# Designing a minibinder for a nuclear transport factor 2 family protein

The target is a nuclear transport factor 2 family protein from Actinomycetes.

Target sequence: MTFTLSELADRAEIEDALHAYAQAQDQDKWQLFDRVFSGDSVIELKGLPVPPLNAEAMRGFLQDFNRTRVTGQHLITNTLIELNGDEARSVSEVFHLTLQTTEQEGVLKRSRGGSLYADAWSRTEDGWRITHRVVTQKHLDESEVEYSPELLQTISAGAGIDWFTVDLKNGGLA

Starting binder: MSRREKLMKELFDYFMKLMDLKDDGDEDGLEEVIEDLMDYLEDNVDDEDIDLVEKQIKFFGNFYGFNNDRLLEVVEKFRR

Predicted complex (target, then binder):
Amino acid sequence: MTFTLSELADRAEIEDALHAYAQAQDQDKWQLFDRVFSGDSVIELKGLPVPPLNAEAMRGFLQDFNRTRVTGQHLITNTLIELNGDEARSVSEVFHLTLQTTEQEGVLKRSRGGSLYADAWSRTEDGWRITHRVVTQKHLDESEVEYSPELLQTISAGAGIDWFTVDLKNGGLA
Amino acid sequence: MSRREKLMKELFDYFMKLMDLKDDGDEDGLEEVIEDLMDYLEDNVDDEDIDLVEKQIKFFGNFYGFNNDRLLEVVEKFRR
């Protein structure tokens, strides 16, 4: 398969937006989230007792989750992209791990899971945007884990570093 | 919007409001919204909805890490 330069640019932009979604969440860099979805996008969390959400509601849903999150990772992998002019579709396998505080000092709730993101995209004046996302949870494993005070301090130190201020498409530090 | 979709949306909005009040430390507002939600459930939930309502209450309690015992007691009153 041979891609044109235009197609390579489109694919790179779509992949960057997928990573921006994950980084927005994992690093609490919510400005990145604002560049991912179209204004009237629909996000479905299939099989969960959550209504379809627009981007604003999804942002709030995740920001509230992050209030007790010590750290987290979402790894967007194995992405396949189908371009069709100003429309596109993608599927990604997403592995995630999060640590949340509990009421018991030194005990964290560890959630590990995998999900599929099936995304529809449109090219807008501001770039590619997701118009519809369906998230399917494939597996989820939750357990309690005990971390030493020293390790907790080490993990928490990374969350306080404000070195990631780049607007991925516009560049520059603010 | 179906009746179940509308119910799920209303409950979602209640939970988002609860989380905002909890984050602000507004204890009086939190209690008021909990009471409003309990009244809403008693007035608007039918036998056919109760399993969905219970799943949603449990999901949000686990997901956000807040105590939902009072809301689950309301659900148990609809069951026998």
């Amino acid at each position: 398969m041979t891609f044109t330069l235009s197609e390579l640019a489109d694919r790179a932009e779509i992949e960057d937006a997928l990573h921006a979604y994950a980084q927005a969440q994992d690093q609490d860099k919510w400005q990145l989230f604002d560049r991912v979805f179209s204004g009237d996008s629909v996000i479905e969390l299939k099989g969960l007792p959550v209504p379809p959400l627009n981007a604003e509601a999804m942002r709030g849903f995740l920001q509230d989750f992050n209030r007790t999150r010590v750290t987290g990772q979402h790894l967007i992998t194995n992405t396949l992209i189908e371009l069709n002019g100003d429309e596109a579709r993608s599927v990604s396998e997403v592995f995630h791990l999060t640590l949340q505080t509990t009421e018991q000092e030194g005990v964290l709730k560890r959630s590990r899971g995998g999900s599929l993101y099936a995304d529809a995209w449109s090219r807008t004046e501001d770039g590619w945007r997701i118009t519809h996302r369906v998230v399917t949870q494939k597996h989820l494993d939750e357990s309690e884990v005990e971390y030493s005070p020293e390790l907790l301090q080490t993990i928490s130190a990374g969350a306080g570093i404000d070195w990631f201020t780049v607007d991925l498409k516009n560049g520059g530090l603010a | 919007m179906s009746r179940r979709e509308k119910l799920m949306k209303e409950l979602f909005d209640y939970f988002m409001k609860l989380m905002d009040l909890k984050d602000d430390g507004d204890e009086d507002g939190l209690e008021e919204v909990i009471e409003d939600l309990m009244d809403y459930l008693e007035d608007n939930v039918d036998d056919e909805d109760i399993d969905l309502v219970e799943k949603q209450i449990k999901f949000f309690g686990n997901f956000y890490g807040f105590n939902n015992d009072r809301l689950l007691e309301v659900v148990e009153k609809f069951r026998r």

Nothing here has been measured: every structure and every effect on binding is a computed prediction.

## 1. D23L

With D23L, the modelled interface improves greatly. The binder's Asp23, in helix 1, forms a salt bridge with target Arg67. Leucine instead packs against target Asp64 and Arg67, with a backbone hydrogen bond to the arginine. Binder Asp24 takes over the salt bridge, and binder Lys22 pairs with target Glu103. The likely benefit is added packing without sacrificing charge pairing. This becomes the working design.

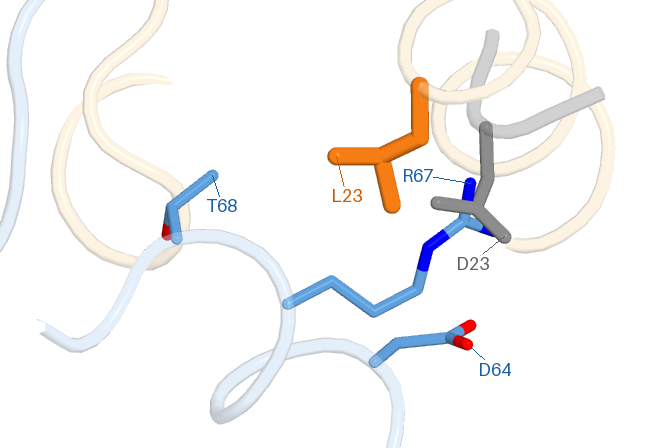
D23L, with the old binder laid onto the new pose, shows the old side chain in gray, the new in orange, and target Asp64, Arg67 and Thr68 in blue. Each close-up shows one of several predicted models, with close polar atoms joined by dashes; the discussion ignores those that don't recur across predictions.

## 2. M8I + G65S

M8I + G65S leaves the modelled interface about level. In helix 1, isoleucine keeps methionine's contacts with target Val50 and Pro51 but loses Pro49. The binder's new loop serine meets target Gln100 and hydrogen-bonds to the Thr101 backbone, both of which glycine only grazes. Loss and gain may cancel, and neither mutation is kept.

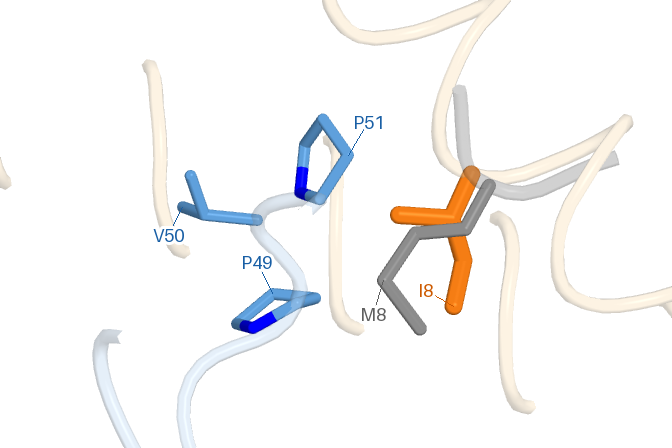
M8I beside target Pro49, Val50 and Pro51.

## 3. N67D

The modelled interface deteriorates with N67D. The binder's loop residue Asn67 has a backbone hydrogen bond to target Glu103, whereas aspartate makes no lasting contact. Repulsion between the acidic side chains is a plausible cause. Asparagine stays.

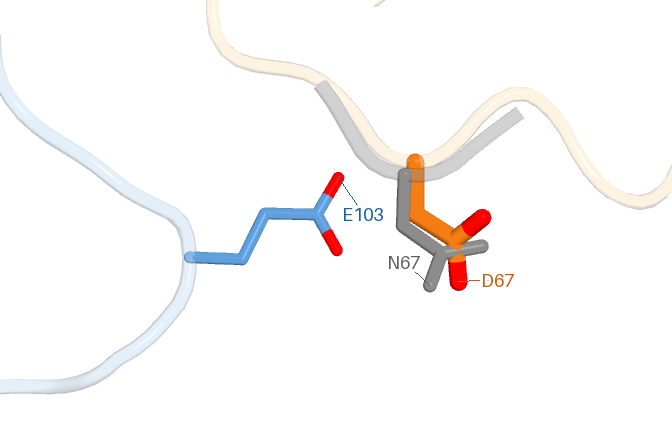
N67D near target Glu103.

## 4. K9Y

K9Y makes little difference to the modelled interface. Binder Lys9, in helix 1, rests against target Pro51; tyrosine also reaches Pro52 and hydrogen-bonds to its backbone. Aromatic rings often suit prolines, yet these added contacts bring no evident benefit, and the mutation is dropped.

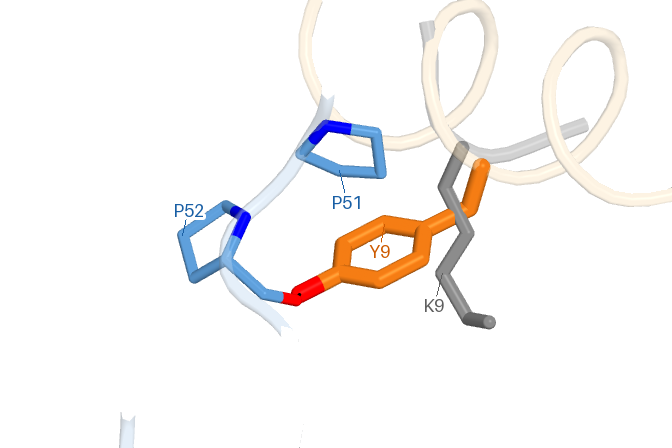
K9Y with target Pro51 and Pro52.

## 5. K9Y + Q56F + G65R

Under K9Y + Q56F + G65R, the modelled interface holds steady. Tyrosine repeats its proline contacts. In helix 3, phenylalanine retains glutamine's packing against target Pro49 but cannot replace its hydrogen bond. The new loop arginine brings positive charge close to target Lys109, and binder Phe63 loses contact with target Phe61 and Gln100. These apparent costs do not show in the outcome. The working design is unchanged.

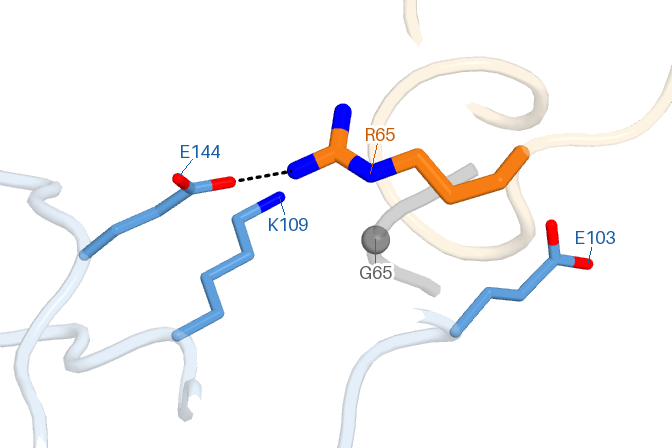
G65R near target Glu103, Lys109 and Glu144, with the old binder laid onto the new pose.

## 6. D20R + D28E + Q56M

The modelled interface improves with D20R + D28E + Q56M, and all three are carried forward. Binder Asp20, in helix 1, sits near the similarly charged target Asp64; arginine turns that repulsion into a salt bridge and adds packing. Binder Met56 still lies against target Pro49, without glutamine's hydrogen bond, while position 28 in helix 2 has no steady contact before or after. The charge reversal is the likeliest contributor, though it is not tested alone.

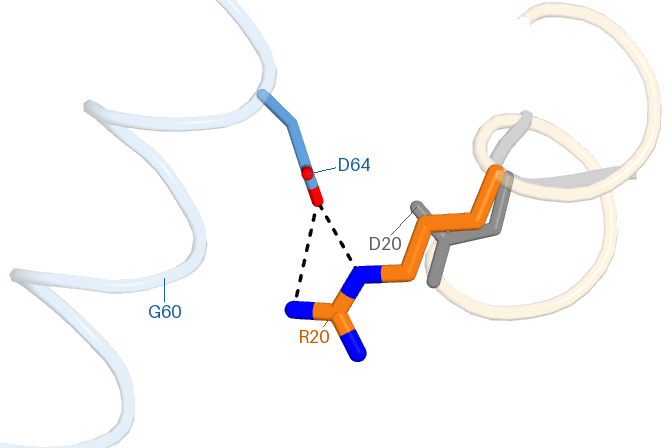
D20R beside target Gly60 and Asp64.

## 7. R20Q + L23N

R20Q + L23N makes the modelled interface deteriorate. Binder Gln20 loses arginine's salt bridge and packing with target Asp64. The more polar binder Asn23 keeps leucine's contacts with target Arg67 but also lets go of Asp64. Losing this aspartate from both positions probably matters, and the pair is discarded.

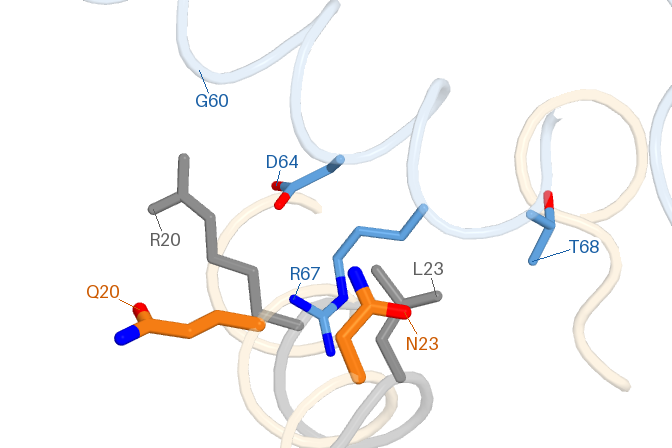
L23N and R20Q with target Gly60, Asp64, Arg67 and Thr68.

## 8. R20M + L23F + D24N

With R20M + L23F + D24N, the modelled interface again deteriorates. Binder Phe23 packs broadly across target Asp64, Arg67 and Thr68. However, the neutral replacements at binder positions 20 and 24 remove the salt bridges to target Asp64 and Arg67, suggesting that a larger nonpolar surface cannot compensate. None is kept.

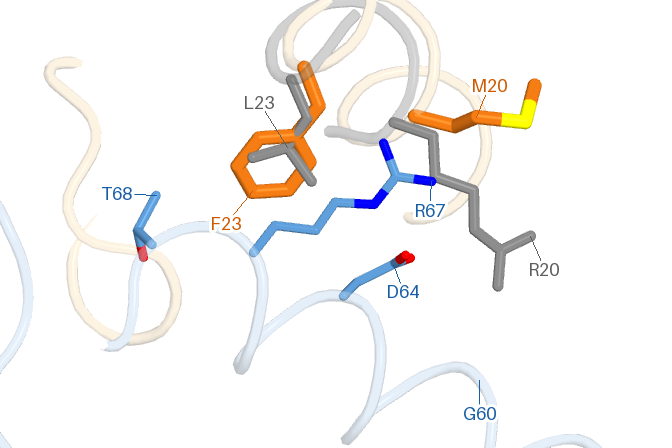
L23F and R20M with target Gly60, Asp64, Arg67 and Thr68.

## 9. F12S

The modelled interface deteriorates under F12S. From helix 1, binder Phe12 spans a hydrophobic patch of target Val50, Pro51, Leu53 and Phe61. Small, polar serine reaches only Pro51. As the sole mutation, it gives good evidence that covering this patch matters, and phenylalanine stays.

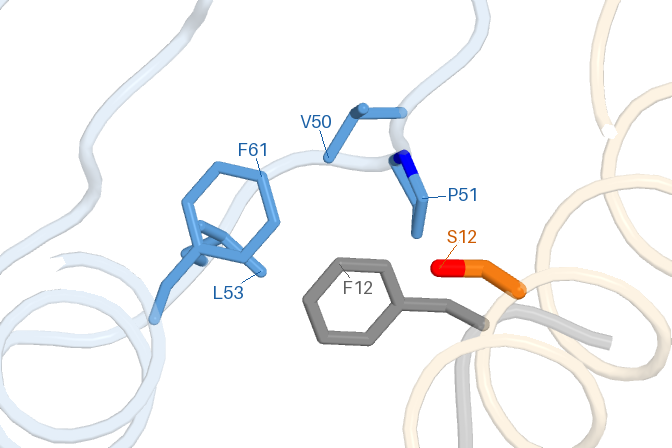
F12S facing target Val50, Pro51, Leu53 and Phe61.

## 10. L23F + M56I + F63Y

For L23F + M56I + F63Y, the modelled interface deteriorates. Binder Phe23 trades contact with target Asp64 for Thr68, and binder Asp24 loses its salt bridge. Binder Ile56 preserves packing against target Pro49. In helix 3, binder Tyr63 still meets target Phe61 and Phe65, but exchanges a backbone hydrogen bond to Gln100 for a bond to the Phe61 backbone. The lost salt bridge is one suspect among several, and all three mutations are dropped.

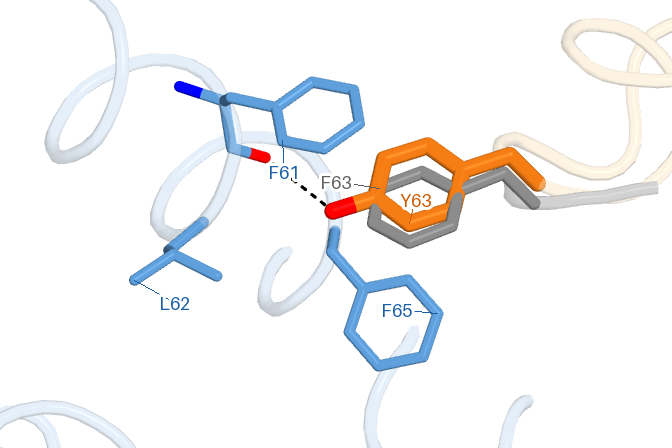
F63Y among target Phe61, Leu62 and Phe65.

## 11. F60H + Y64F + N67Y

F60H + Y64F + N67Y leaves the modelled interface much as it was. In helix 3, histidine loses phenylalanine's contact with target Phe61. Binder Phe64 picks up that ring and retains tyrosine's packing against target Asp64 and Phe65, though the backbone hydrogen bond to Thr68 goes. Binder Tyr67 loses the bond to target Glu103. Gains may offset losses; the working design stands.

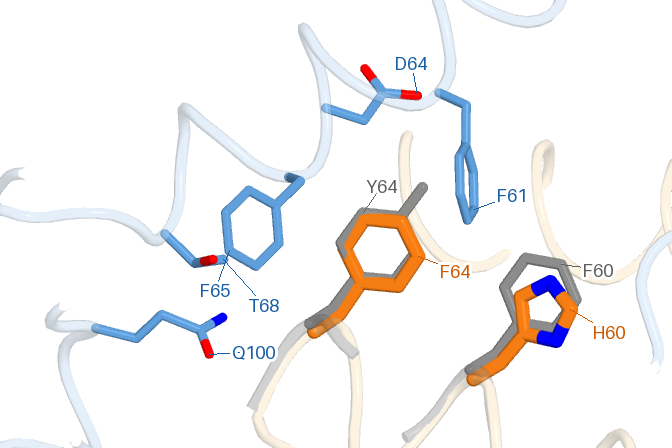
Y64F and F60H with target Phe61, Asp64, Phe65, Thr68 and Gln100.

## 12. R20Q + F63T + Y64P

The modelled interface deteriorates with R20Q + F63T + Y64P. Binder Gln20 offers target Asp64 a hydrogen bond in place of a salt bridge. Binder Thr63 retains only target Phe65, and binder Pro64 leaves tyrosine's partners for target Gln100 and Lys109. Lost aromatic packing, lost charge pairing and proline's tendency to disrupt helices could all contribute. The set is discarded.

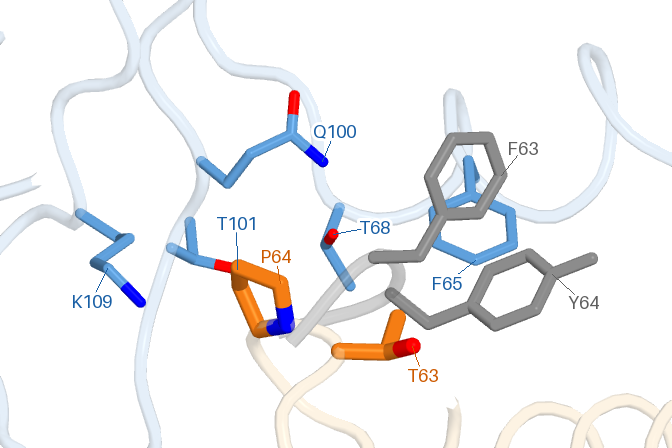
Y64P and F63T with target Phe65, Thr68, Gln100, Thr101 and Lys109, the old binder laid onto the new pose.

## 13. K9Q + Y64F

With K9Q + Y64F, the modelled interface improves, giving a new working design. Binder position 9 only brushes the target's proline-rich loop, as either lysine or glutamine. Binder Phe64 again gives up the backbone bond to target Thr68 and adds Phe61 to its packing against Asp64 and Phe65. Removing tyrosine's hydroxyl plausibly suits this aromatic patch, and the accompanying mutations in design 11 may have masked that benefit. Neither design isolates Y64F, however.

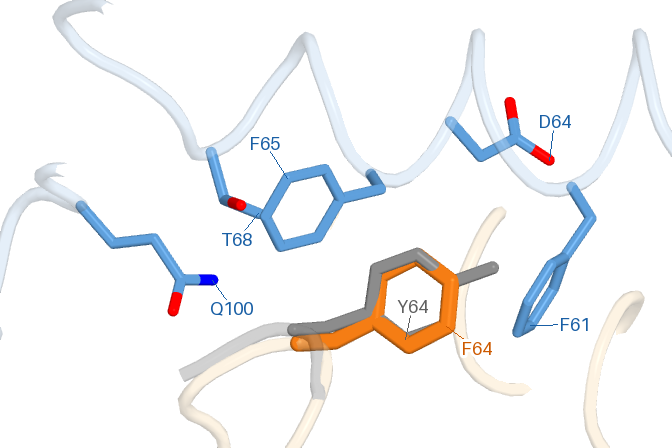
Y64F with target Phe61, Asp64, Phe65, Thr68 and Gln100.

## 14. K55E

K55E has no clear effect on the modelled interface. Lysine and glutamate at this helix 3 position both pack against target Pro49, so charge seems unimportant beside that uncharged ring. A new contact between binder Phe66 and target Glu103 brings no evident gain. Lysine stays.

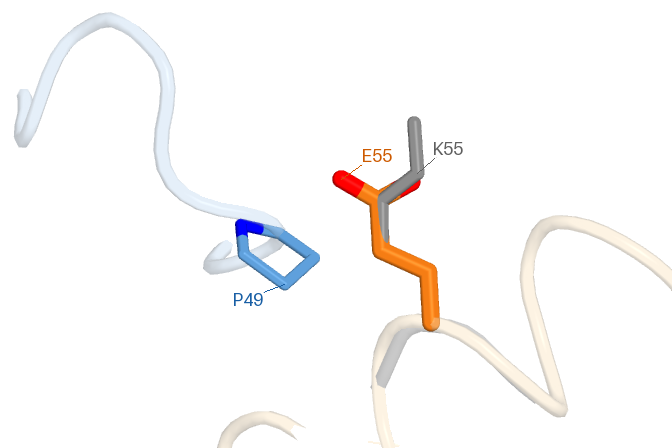
K55E beside target Pro49.

## 15. F60M

The modelled interface is essentially unchanged by F60M. Binder Phe60 now only skims target Phe61, while flexible methionine packs against it. Other binder residues already cover that ring, perhaps making the contact redundant. The mutation is not kept.

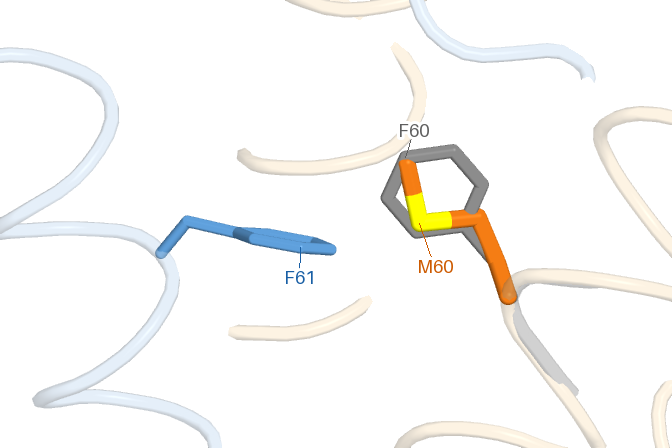
F60M beside target Phe61.

## 16. L23I

After L23I, the modelled interface remains about the same. Isoleucine preserves leucine's packing against target Asp64 and Arg67 and adds Thr68. Either medium-sized aliphatic side chain seems to fit, and leucine is retained.

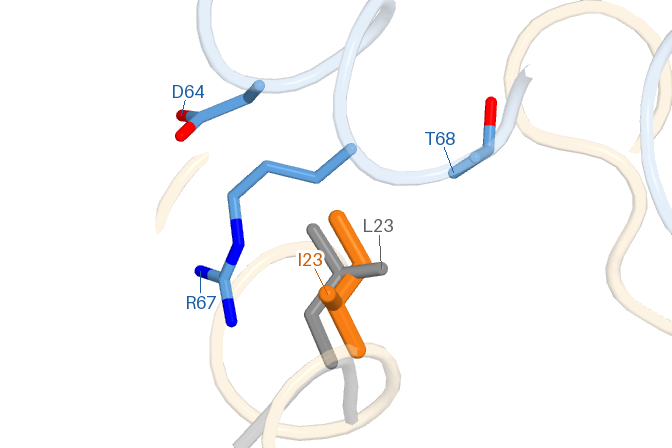
L23I with target Asp64, Arg67 and Thr68.

## What this target wants from a binder

Design 13 is the best overall, carrying K9Q + D20R + L23 in place of Asp23 + D28E + Q56M + Y64F. Its modelled interface is greatly improved over the start and is predicted with confidence.

Final binder: MSRREKLMQELFDYFMKLMRLKLDGDEEGLEEVIEDLMDYLEDNVDDEDIDLVEKMIKFFGNFFGFNNDRLLEVVEKFRR

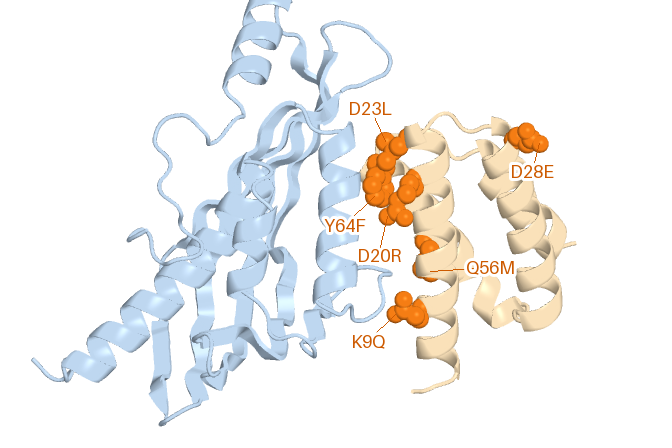
The final complex, with the target pale blue, the binder pale orange, and side chains that differ from the start as orange spheres.

The predictions favor hydrophobic coverage of the target's Leu48–Leu53 loop and helical Phe61 and Phe65. Binder Phe12, Phe59, Phe63 and Phe64 supply aromatic rings, supported by Met8, Met16 and Met56; the evidence for a large side chain is most direct at position 12. Nearby, binder Asn62 hydrogen-bonds to target Lys109 and Glu142.

Along the target's helix, the predictions favor matched charges around an aliphatic residue: binder Arg20 for target Asp64, binder Asp24 for target Arg67, and leucine or isoleucine at position 23. Binder positions 9, 55 and 60 appear tolerant.

They disfavor serine at binder position 12 and aspartate at 23 or 67. Combinations that remove the salt bridges or strip the rings from binder positions 63 and 64 also fare poorly. Extra contacts alone do not reliably improve predicted binding.